# Mutational analysis of a minibinder against an antitoxin SocA-like Panacea domain-containing protein

The target was an antitoxin SocA-like Panacea domain-containing protein from Pseudonocardiaceae.

Target sequence: MASARDVAAAVLTRTGPITTMKLQKLLYYSQAWHLVFQREPMFDEKIEAWPQGPVTPSIFAGHRKQYQVTSWPSGHAGALTEPENATLTWVMDKYAHYSAETLSRMTHMESPWRVARGVVAENEKSSQPIAHDQMRHFYARQIADVDVAVAQAAASAAMEGIDLDDDWQRTLREVATNTRSADDLIAEEIERARRQ

Starting binder sequence: MRKLKGMSPKEVVKRIAFAAMLLELIVEVIAQIEILRPKLVEVFRKMREYKDDKEKMKELEKEFKEIEKELFSAKEDLREYLQQLVEVV

Co-folded model of the target and the binder:
Amino acid sequence: MASARDVAAAVLTRTGPITTMKLQKLLYYSQAWHLVFQREPMFDEKIEAWPQGPVTPSIFAGHRKQYQVTSWPSGHAGALTEPENATLTWVMDKYAHYSAETLSRMTHMESPWRVARGVVAENEKSSQPIAHDQMRHFYARQIADVDVAVAQAAASAAMEGIDLDDDWQRTLREVATNTRSADDLIAEEIERARRQ
Amino acid sequence: MRKLKGMSPKEVVKRIAFAAMLLELIVEVIAQIEILRPKLVEVFRKMREYKDDKEKMKELEKEFKEIEKELFSAKEDLREYLQQLVEVV
């Protein structure tokens, strides 16, 4: 199990320089999705439901008064295990193309942050921890809905004589989860066609 | 909130009909992509064959750009329909 500092270093290795707000949101989604995929936290440091979204306070202390960060020298990106790196890759594919402001708004609409906020106003300070069970439950449900949608699409295509292979079903999942941009998907199609 | 919880029978029927419409659109877009893939392969094959023919390459580049535009539109439509389907399944 990595530390939050190790995960912050790994995020910055992949993104290069980003805003501190974006770093915090990518840390949050890394923790949340690791709880879904591996049923254990990626790091033990608590995440709190701050007004602008989830924040890991121990990481906030390390970038206090900074707008942008380039690296995290106190962390070791190489300390991440293979499952932790796999989660981080998935999270980066799904979320890294959003702005920090968009990521913040997304977290405000999601139950883990909202439940931790309780009855406090959106702009009101709170240091309530975001519960691991809330994160795991909410994000696991999204996977189940995508699986149902993809299965229905595959069944409908089969009725029309189109057999969706594993590559198609993976593509449908990536499209449904917004994990890859249309430009990236098209580049893959072009490269595949060039090799034939 | 559960996706069907608290819905009237009429609302459930409309939701099912909307999902069926989305599935038809998704299949149509998948079929379009399946048509475009071999066209793209053929365009690249011709580009290799006629690489020294400047006029033919201009025609092939134009054909490639048209296919690329259709692929982009199809992938964006697929994203839109699938994301809506996820919300109603």

All structures and binding effects described here were inferred by computation, and none was observed experimentally.

## p.Lys75Trp

The modeled complex suggested that p.Lys75Trp tightened binding relative to the starting design. In the binder's second helix, Lys75 had lain against target Leu185 and Ile186 and formed a salt bridge with target Glu189. Tryptophan gave up that bridge but reached across target Trp168, Thr171, Val175, Ala182 and Leu185. This largely nonpolar surface probably suited a broad aromatic ring better than a slender, charged chain. The mutant became the template, the best design so far and the one into which further mutations were introduced.

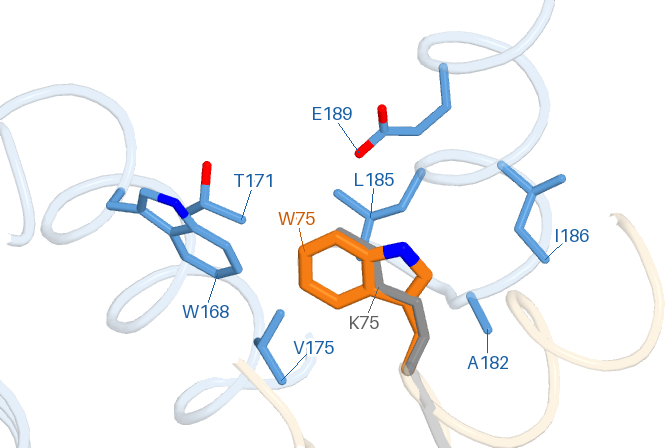
Close-up of p.Lys75Trp, with the old side chain in gray, the new one in orange, and target residues including Trp168, Val175, Leu185 and Glu189 in blue. Here and below, any dashes link polar atoms that lie close in one sampled model; the text goes by what most predictions agree on, which may be fewer bonds.

## p.Lys3Glu

With p.Lys3Glu, binding was predicted to be comparable to that of the template. Lys3, in the binder's N-terminal loop, had formed a salt bridge with target Asp145, whereas glutamate found no lasting partner. Tolerance of this charge reversal implied that the bridge contributed little. The mutation was not retained.

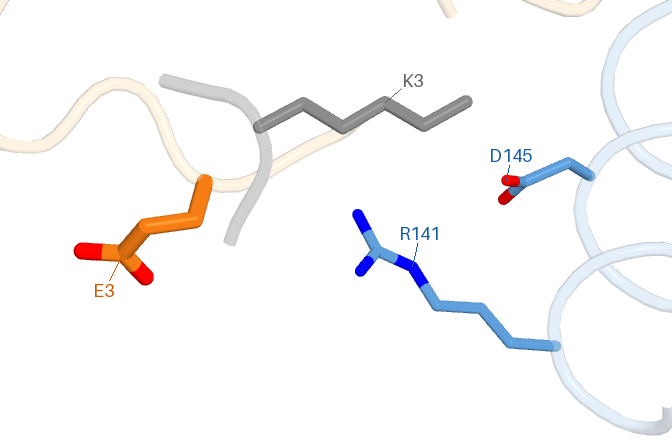
Close-up of p.Lys3Glu with target Arg141 and Asp145.

## p.Ile30Arg, p.Phe44Tyr and p.Leu71Glu

For the binder carrying p.Ile30Arg, p.Phe44Tyr and p.Leu71Glu, the predicted association was strongly disfavored relative to the template, which was kept. The mutant could not be placed reliably on the target. In the template, binder Ile30 had met target Leu164, Trp168 and Leu172; binder Phe44 had met target Ile190, Ala193 and Arg194; and binder Leu71 had met target Ile186. Placing charges at two hydrophobic positions was a plausible cause, although no mutation was tested separately.

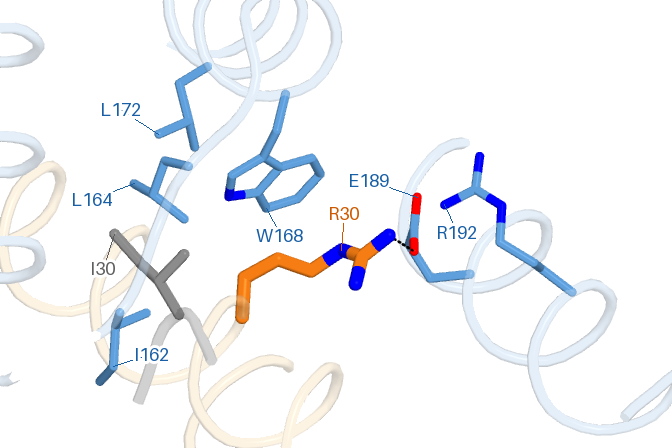
Close-up of p.Ile30Arg with target residues including Ile162, Leu164, Trp168 and Leu172.

## p.Leu82Val

When p.Leu82Val was introduced into the template, computed binding was essentially unchanged. Leu82, in the binder's second helix, had rested on target Leu172 and Val175, while the shorter valine touched target Ala176 instead. Nearby, binder Leu78 gained contact with target Trp168, and binder Gln83 hydrogen-bonded to the backbone of target Val175. These adjustments may have offset the smaller side chain. The template kept leucine.

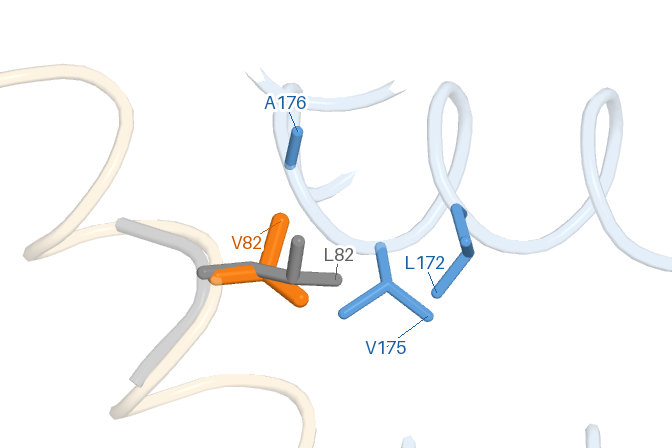
Close-up of p.Leu82Val with target Leu172, Val175 and Ala176.

## p.Glu34Gln, p.Glu68Thr and p.Glu76Arg

The modeled complex suggested that p.Glu34Gln, p.Glu68Thr and p.Glu76Arg together did not appreciably change binding. In the binder's first helix, Gln34 lacked the hydrogen bond that glutamate had made to target Trp168. In the second, Thr68 settled against target Ile190, Arg76 lost the contact with target Ala182, and Trp75 gained a hydrogen bond to target Glu189. The gains and losses were presumably small or balanced, and the mutations were set aside.

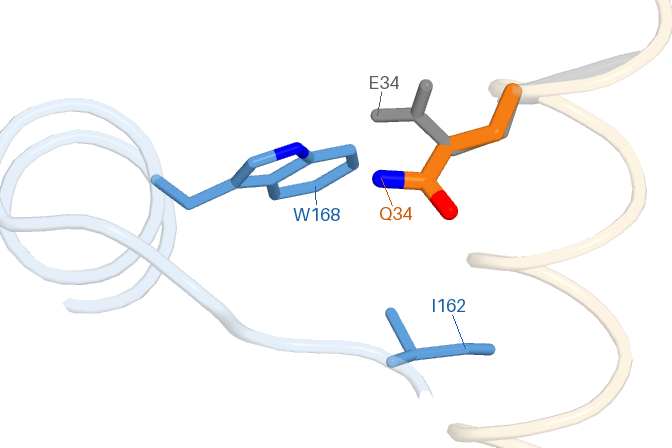
Close-up of p.Glu34Gln with target Ile162 and Trp168.

## p.Leu4Met, p.Ile30Val and p.Gln83Glu

With p.Leu4Met, p.Ile30Val and p.Gln83Glu, binding was expected to be comparable to that of the template. Binder loop position 4 had no persistent target contact before or after, and binder Glu83 only grazed target Ala176, on which glutamine had rested. Binder Val30 retained contact with target Trp168 but no longer reached Leu164 or Leu172, suggesting that a smaller nonpolar residue sufficed there. The template was unchanged.

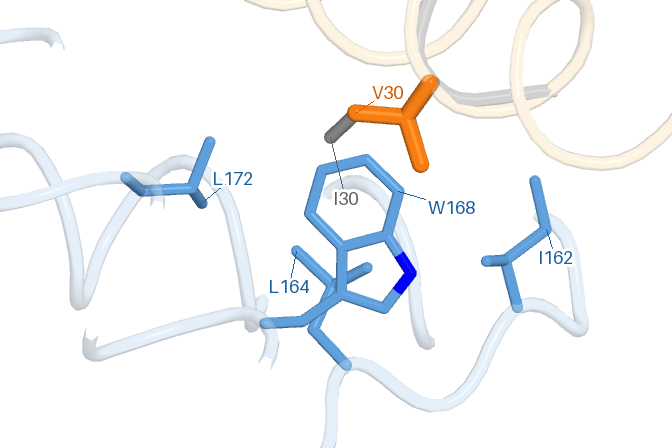
Close-up of p.Ile30Val with target Ile162, Leu164, Trp168 and Leu172.

## p.Arg2Tyr, p.Glu34Gln and p.Trp75Tyr

For the mutant combining p.Arg2Tyr, p.Glu34Gln and p.Trp75Tyr, association was predicted to be far less favorable than for the template, and the set was discarded. No dependable binding mode emerged. Binder Arg2 had merely sat near the like-charged target Arg141, and p.Glu34Gln had been tolerated in another combination. Suspicion therefore fell on binder position 75, where the smaller, hydroxyl-bearing tyrosine might not have spanned the surface from target Trp168 to Leu185, although this effect was not isolated.

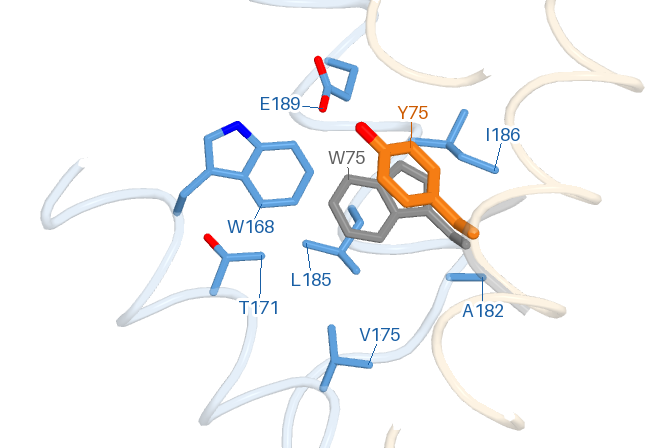
Close-up of p.Trp75Tyr, laid onto the template's pose, with target residues including Trp168, Val175, Ala182 and Leu185.

## p.Glu34Gly

Introducing p.Glu34Gly left predicted binding essentially unchanged. Binder Glu34 had both leaned on target Trp168 and hydrogen-bonded to it, and glycine did neither. These interactions thus appeared dispensable, even when the replacement was a residue that generally destabilizes helices. Glutamate remained in the template.

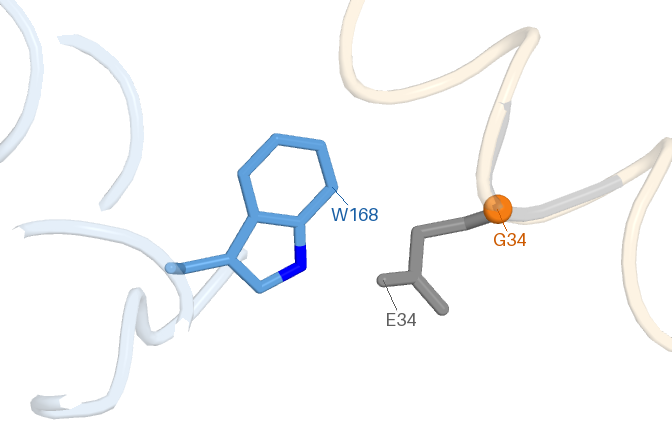
Close-up of p.Glu34Gly with target Trp168.

## p.Leu82Asn

Modeling suggested that p.Leu82Asn greatly loosened binding relative to the template. Binder Leu82 had covered target Leu172 and Val175, but the mutant had no well-defined position on the target. Asparagine is close to leucine in size, yet its amide is costly to bury without hydrogen-bonding partners. Because valine had been tolerated, the position seemed to depend on hydrophobicity more than on exact size. The mutation was rejected.

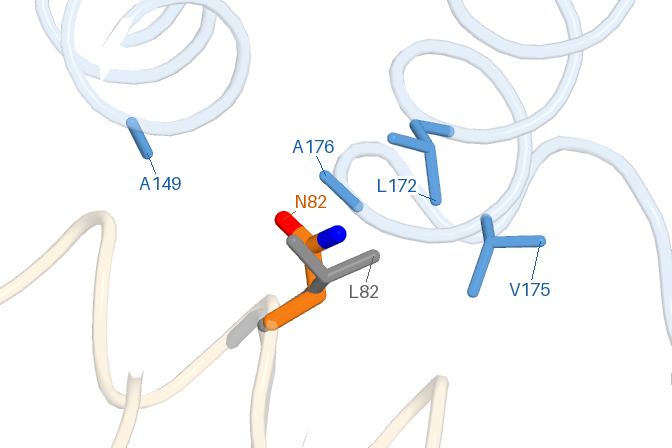
Close-up of p.Leu82Asn, laid onto the template's pose, with target Ala149, Leu172, Val175 and Ala176.

## p.Arg48Tyr

With p.Arg48Tyr, predicted binding remained comparable. Arg48, in the binder's first helix, had hydrogen-bonded to the backbone of target Arg194 and Gln196, whereas tyrosine made no stable contact. Bonds at the very end of the target chain may have been too exposed or mobile to add much. The mutation was not carried forward.

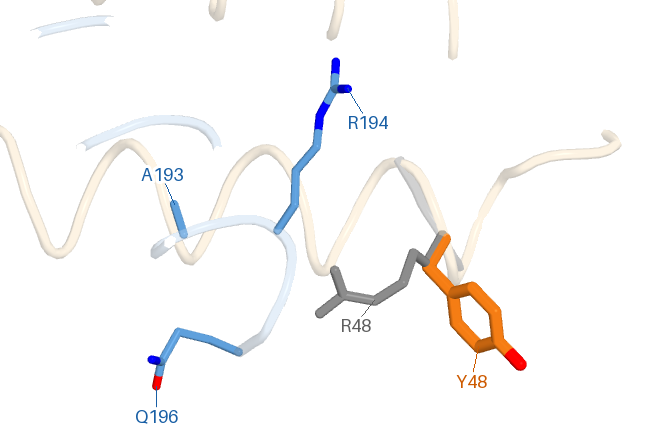
Close-up of p.Arg48Tyr with target Ala193, Arg194 and Gln196.

## p.Met1Asp, p.Leu40Thr and p.Phe72Trp

For the binder carrying p.Met1Asp, p.Leu40Thr and p.Phe72Trp, computed association was on par with the template. Binder Asp1 lost a marginal contact with target Arg141, and binder Thr40 kept target Ala193 but relinquished Glu189 and Ile190. Binder Trp72 stayed on target Ile186, exchanging contact with target Ala182 for a hydrogen bond to Asp183. New polar interactions, including a salt bridge from binder Arg2 to target Asp145, may have compensated for the reduced packing. The template was retained.

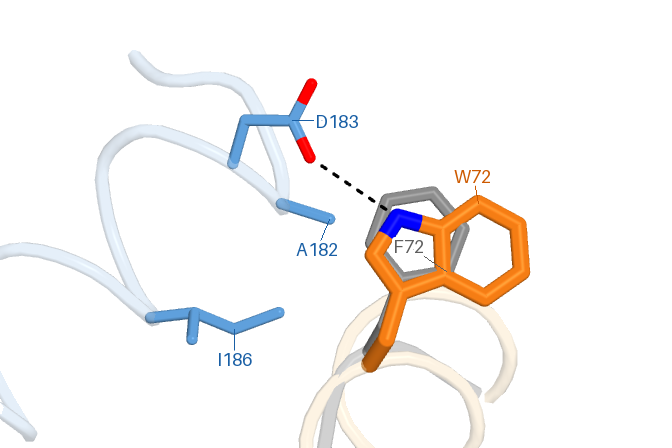
Close-up of p.Phe72Trp with target Ala182, Asp183 and Ile186.

## p.Phe64Tyr, p.Glu76Leu and p.Leu85Phe

When p.Phe64Tyr, p.Glu76Leu and p.Leu85Phe were introduced, modeled binding stayed essentially the same. Along the binder's second helix, Tyr64 only brushed target Ile190, against which phenylalanine had packed, and Leu76 preserved the contact with target Ala182. Binder Phe85 kept target Ala149 and extended to Gln152. The added bulk brought no evident net benefit, and none of the mutations was adopted.

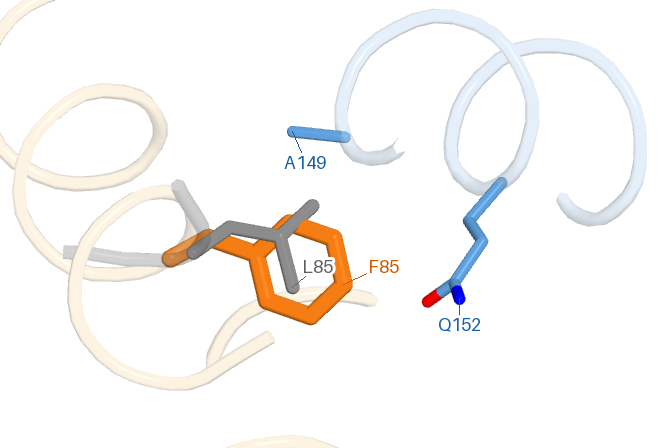
Close-up of p.Leu85Phe with target Ala149 and Gln152.

## p.Val41Gln, p.Glu68Tyr and p.Leu78Tyr

Modeling suggested that p.Val41Gln, p.Glu68Tyr and p.Leu78Tyr together loosened binding severely, and no trustworthy complex was obtained. Previously, binder Val41 had contacted target Ala193 and Gln196, binder Glu68 had skimmed target Ile186 and Ile190, and binder Leu78 had rested on target Leu172. The tyrosines may have crowded the interface, or glutamine may have disrupted a nonpolar contact, but these possibilities could not be separated. The mutant was discarded.

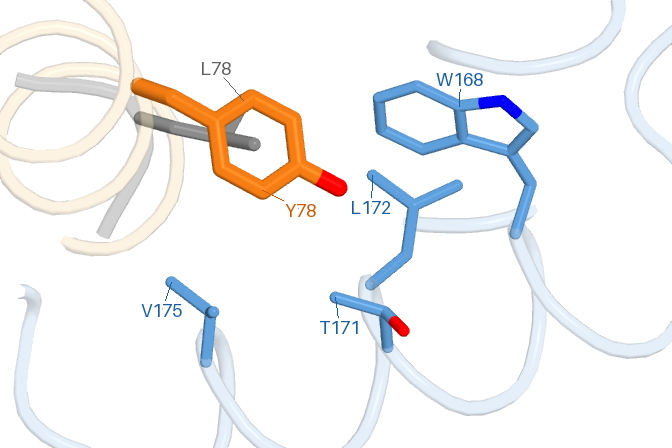
Close-up of p.Leu78Tyr with target Trp168, Thr171, Leu172 and Val175.

## p.Pro9Gly, p.Val27Thr and p.Ile30Val

With p.Pro9Gly, p.Val27Thr and p.Ile30Val, all in the binder's first helix, binding was predicted to be better, and this mutant became the new template. Binder position 9 made no sustained target contact in either form. Binder Thr27 kept target Ala157 and Glu160 but lost Ser156, while binder Val30 again retained only target Trp168. Elsewhere, binder Arg2 gained a salt bridge with target Asp145.

The contacts did not readily explain the improvement, since both Val30 and that bridge had appeared in neutral mutants. Threonine may have suited the polar surroundings of target Glu160, but the gain could be assigned only to the combination.

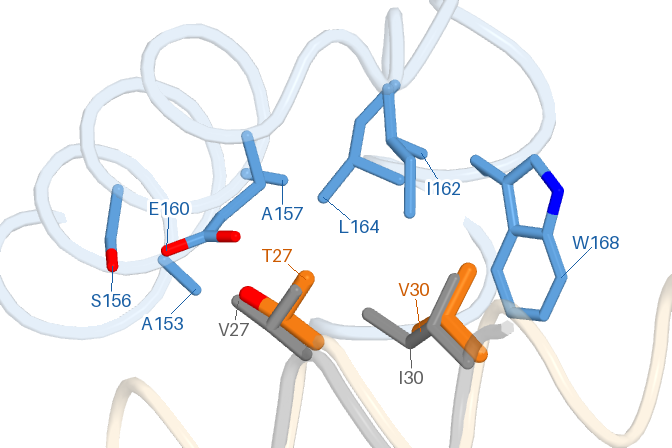
Close-up of p.Val27Thr and p.Ile30Val with target residues including Ser156, Ala157, Glu160 and Trp168.

## p.Met1Ser, p.Val13Ala and p.Glu87Ala

For the binder carrying p.Met1Ser, p.Val13Ala and p.Glu87Ala, predicted association was on par with the new template. None of these positions engaged the target consistently before or after mutation, which probably accounted for their tolerance. Among the indirect changes, binder Arg2 lost its bridge to target Asp145 and binder Trp75 gained a hydrogen bond to target Glu189. The mutations were not kept.

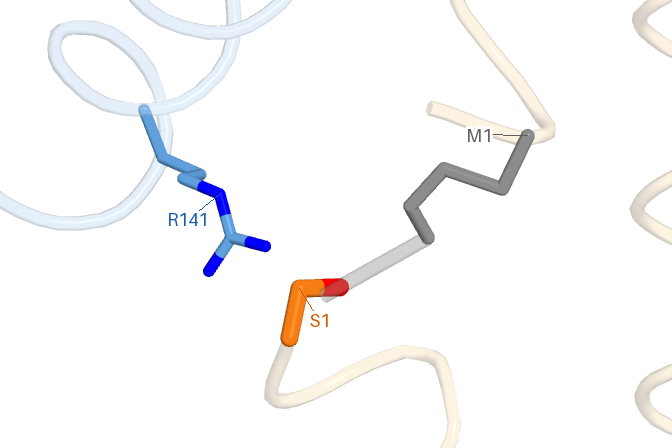
Close-up of p.Met1Ser with target Arg141, the old binder being laid onto the new pose.

## p.Arg2Tyr, p.Phe18Leu and p.Gln83Glu

When p.Arg2Tyr, p.Phe18Leu and p.Gln83Glu were introduced, computed binding was essentially unchanged, and the template stood. Binder Tyr2 lay against target Arg141 and Asp145, replacing the salt bridge to the latter with a hydrogen bond. Binder position 18 remained without a regular target partner, and binder Glu83 made only glancing contact with target Ala176 and Asn178. Tolerance of p.Arg2Tyr here strengthened the inference that p.Trp75Tyr had driven the earlier predicted loss.

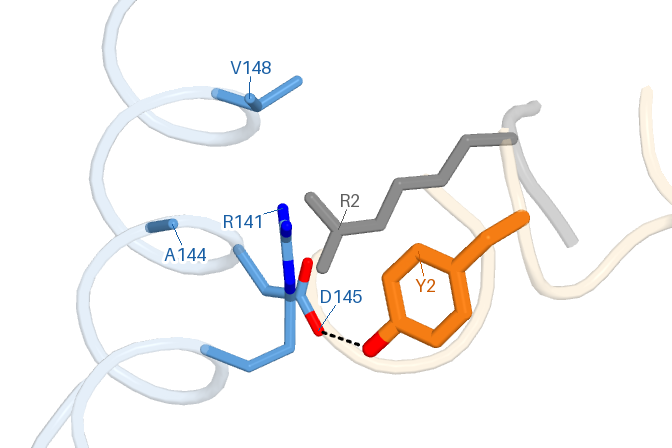
Close-up of p.Arg2Tyr with target Arg141, Ala144, Asp145 and Val148.

## The combination of p.Pro9Gly, p.Val27Thr, p.Ile30Val and p.Lys75Trp

The best design overall carried these four mutations. Its interface was modeled with confidence, and it was predicted to bind far better than the starting design.

Final binder sequence: MRKLKGMSGKEVVKRIAFAAMLLELITEVVAQIEILRPKLVEVFRKMREYKDDKEKMKELEKEFKEIEKELFSAWEDLREYLQQLVEVV

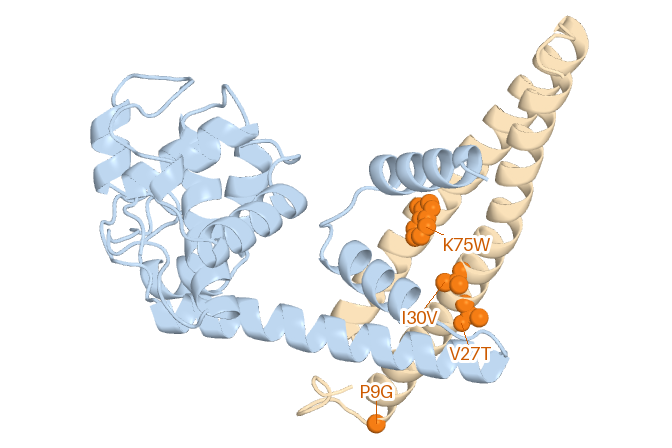
The whole final complex, with the target in pale blue, the binder in pale orange, and side chains differing from the starting design as orange spheres.

## What the predictions favored in a binder

The predictions favored an extended, mainly nonpolar face along the binder's two helices. The clearest preference was for tryptophan at binder position 75, spanning target Trp168, Thr171, Val175, Ala182 and Leu185. Binder position 82 accepted leucine or valine near target Leu172, Val175 and Ala176, and binder position 30 accepted isoleucine or valine against target Trp168. Binder Gly9, Thr27 and Val30 were beneficial as a set.

Around this core, binder Leu78 covered target Leu172, binder Leu71 and Phe72 covered target Ile186, and binder Leu40, Val41, Phe44 and Phe64 enclosed the region of target Ile190 and Ala193. Binder Leu23, Leu85, Val86 and Val89 lined the target helix from Asp145 to Ser156. Hydrophobic side chains appeared to suit these sites, although none was tested alone. By contrast, the polar interactions of binder Lys3, Glu34 and Arg48 were individually dispensable.

The predictions argued most directly against a polar residue such as asparagine at binder position 82. With less certainty, because the mutations came in groups, they also disfavored charges at binder positions 30 and 71, tyrosine in place of Trp75, and the combination of glutamine at 41 with tyrosines at 68 and 78.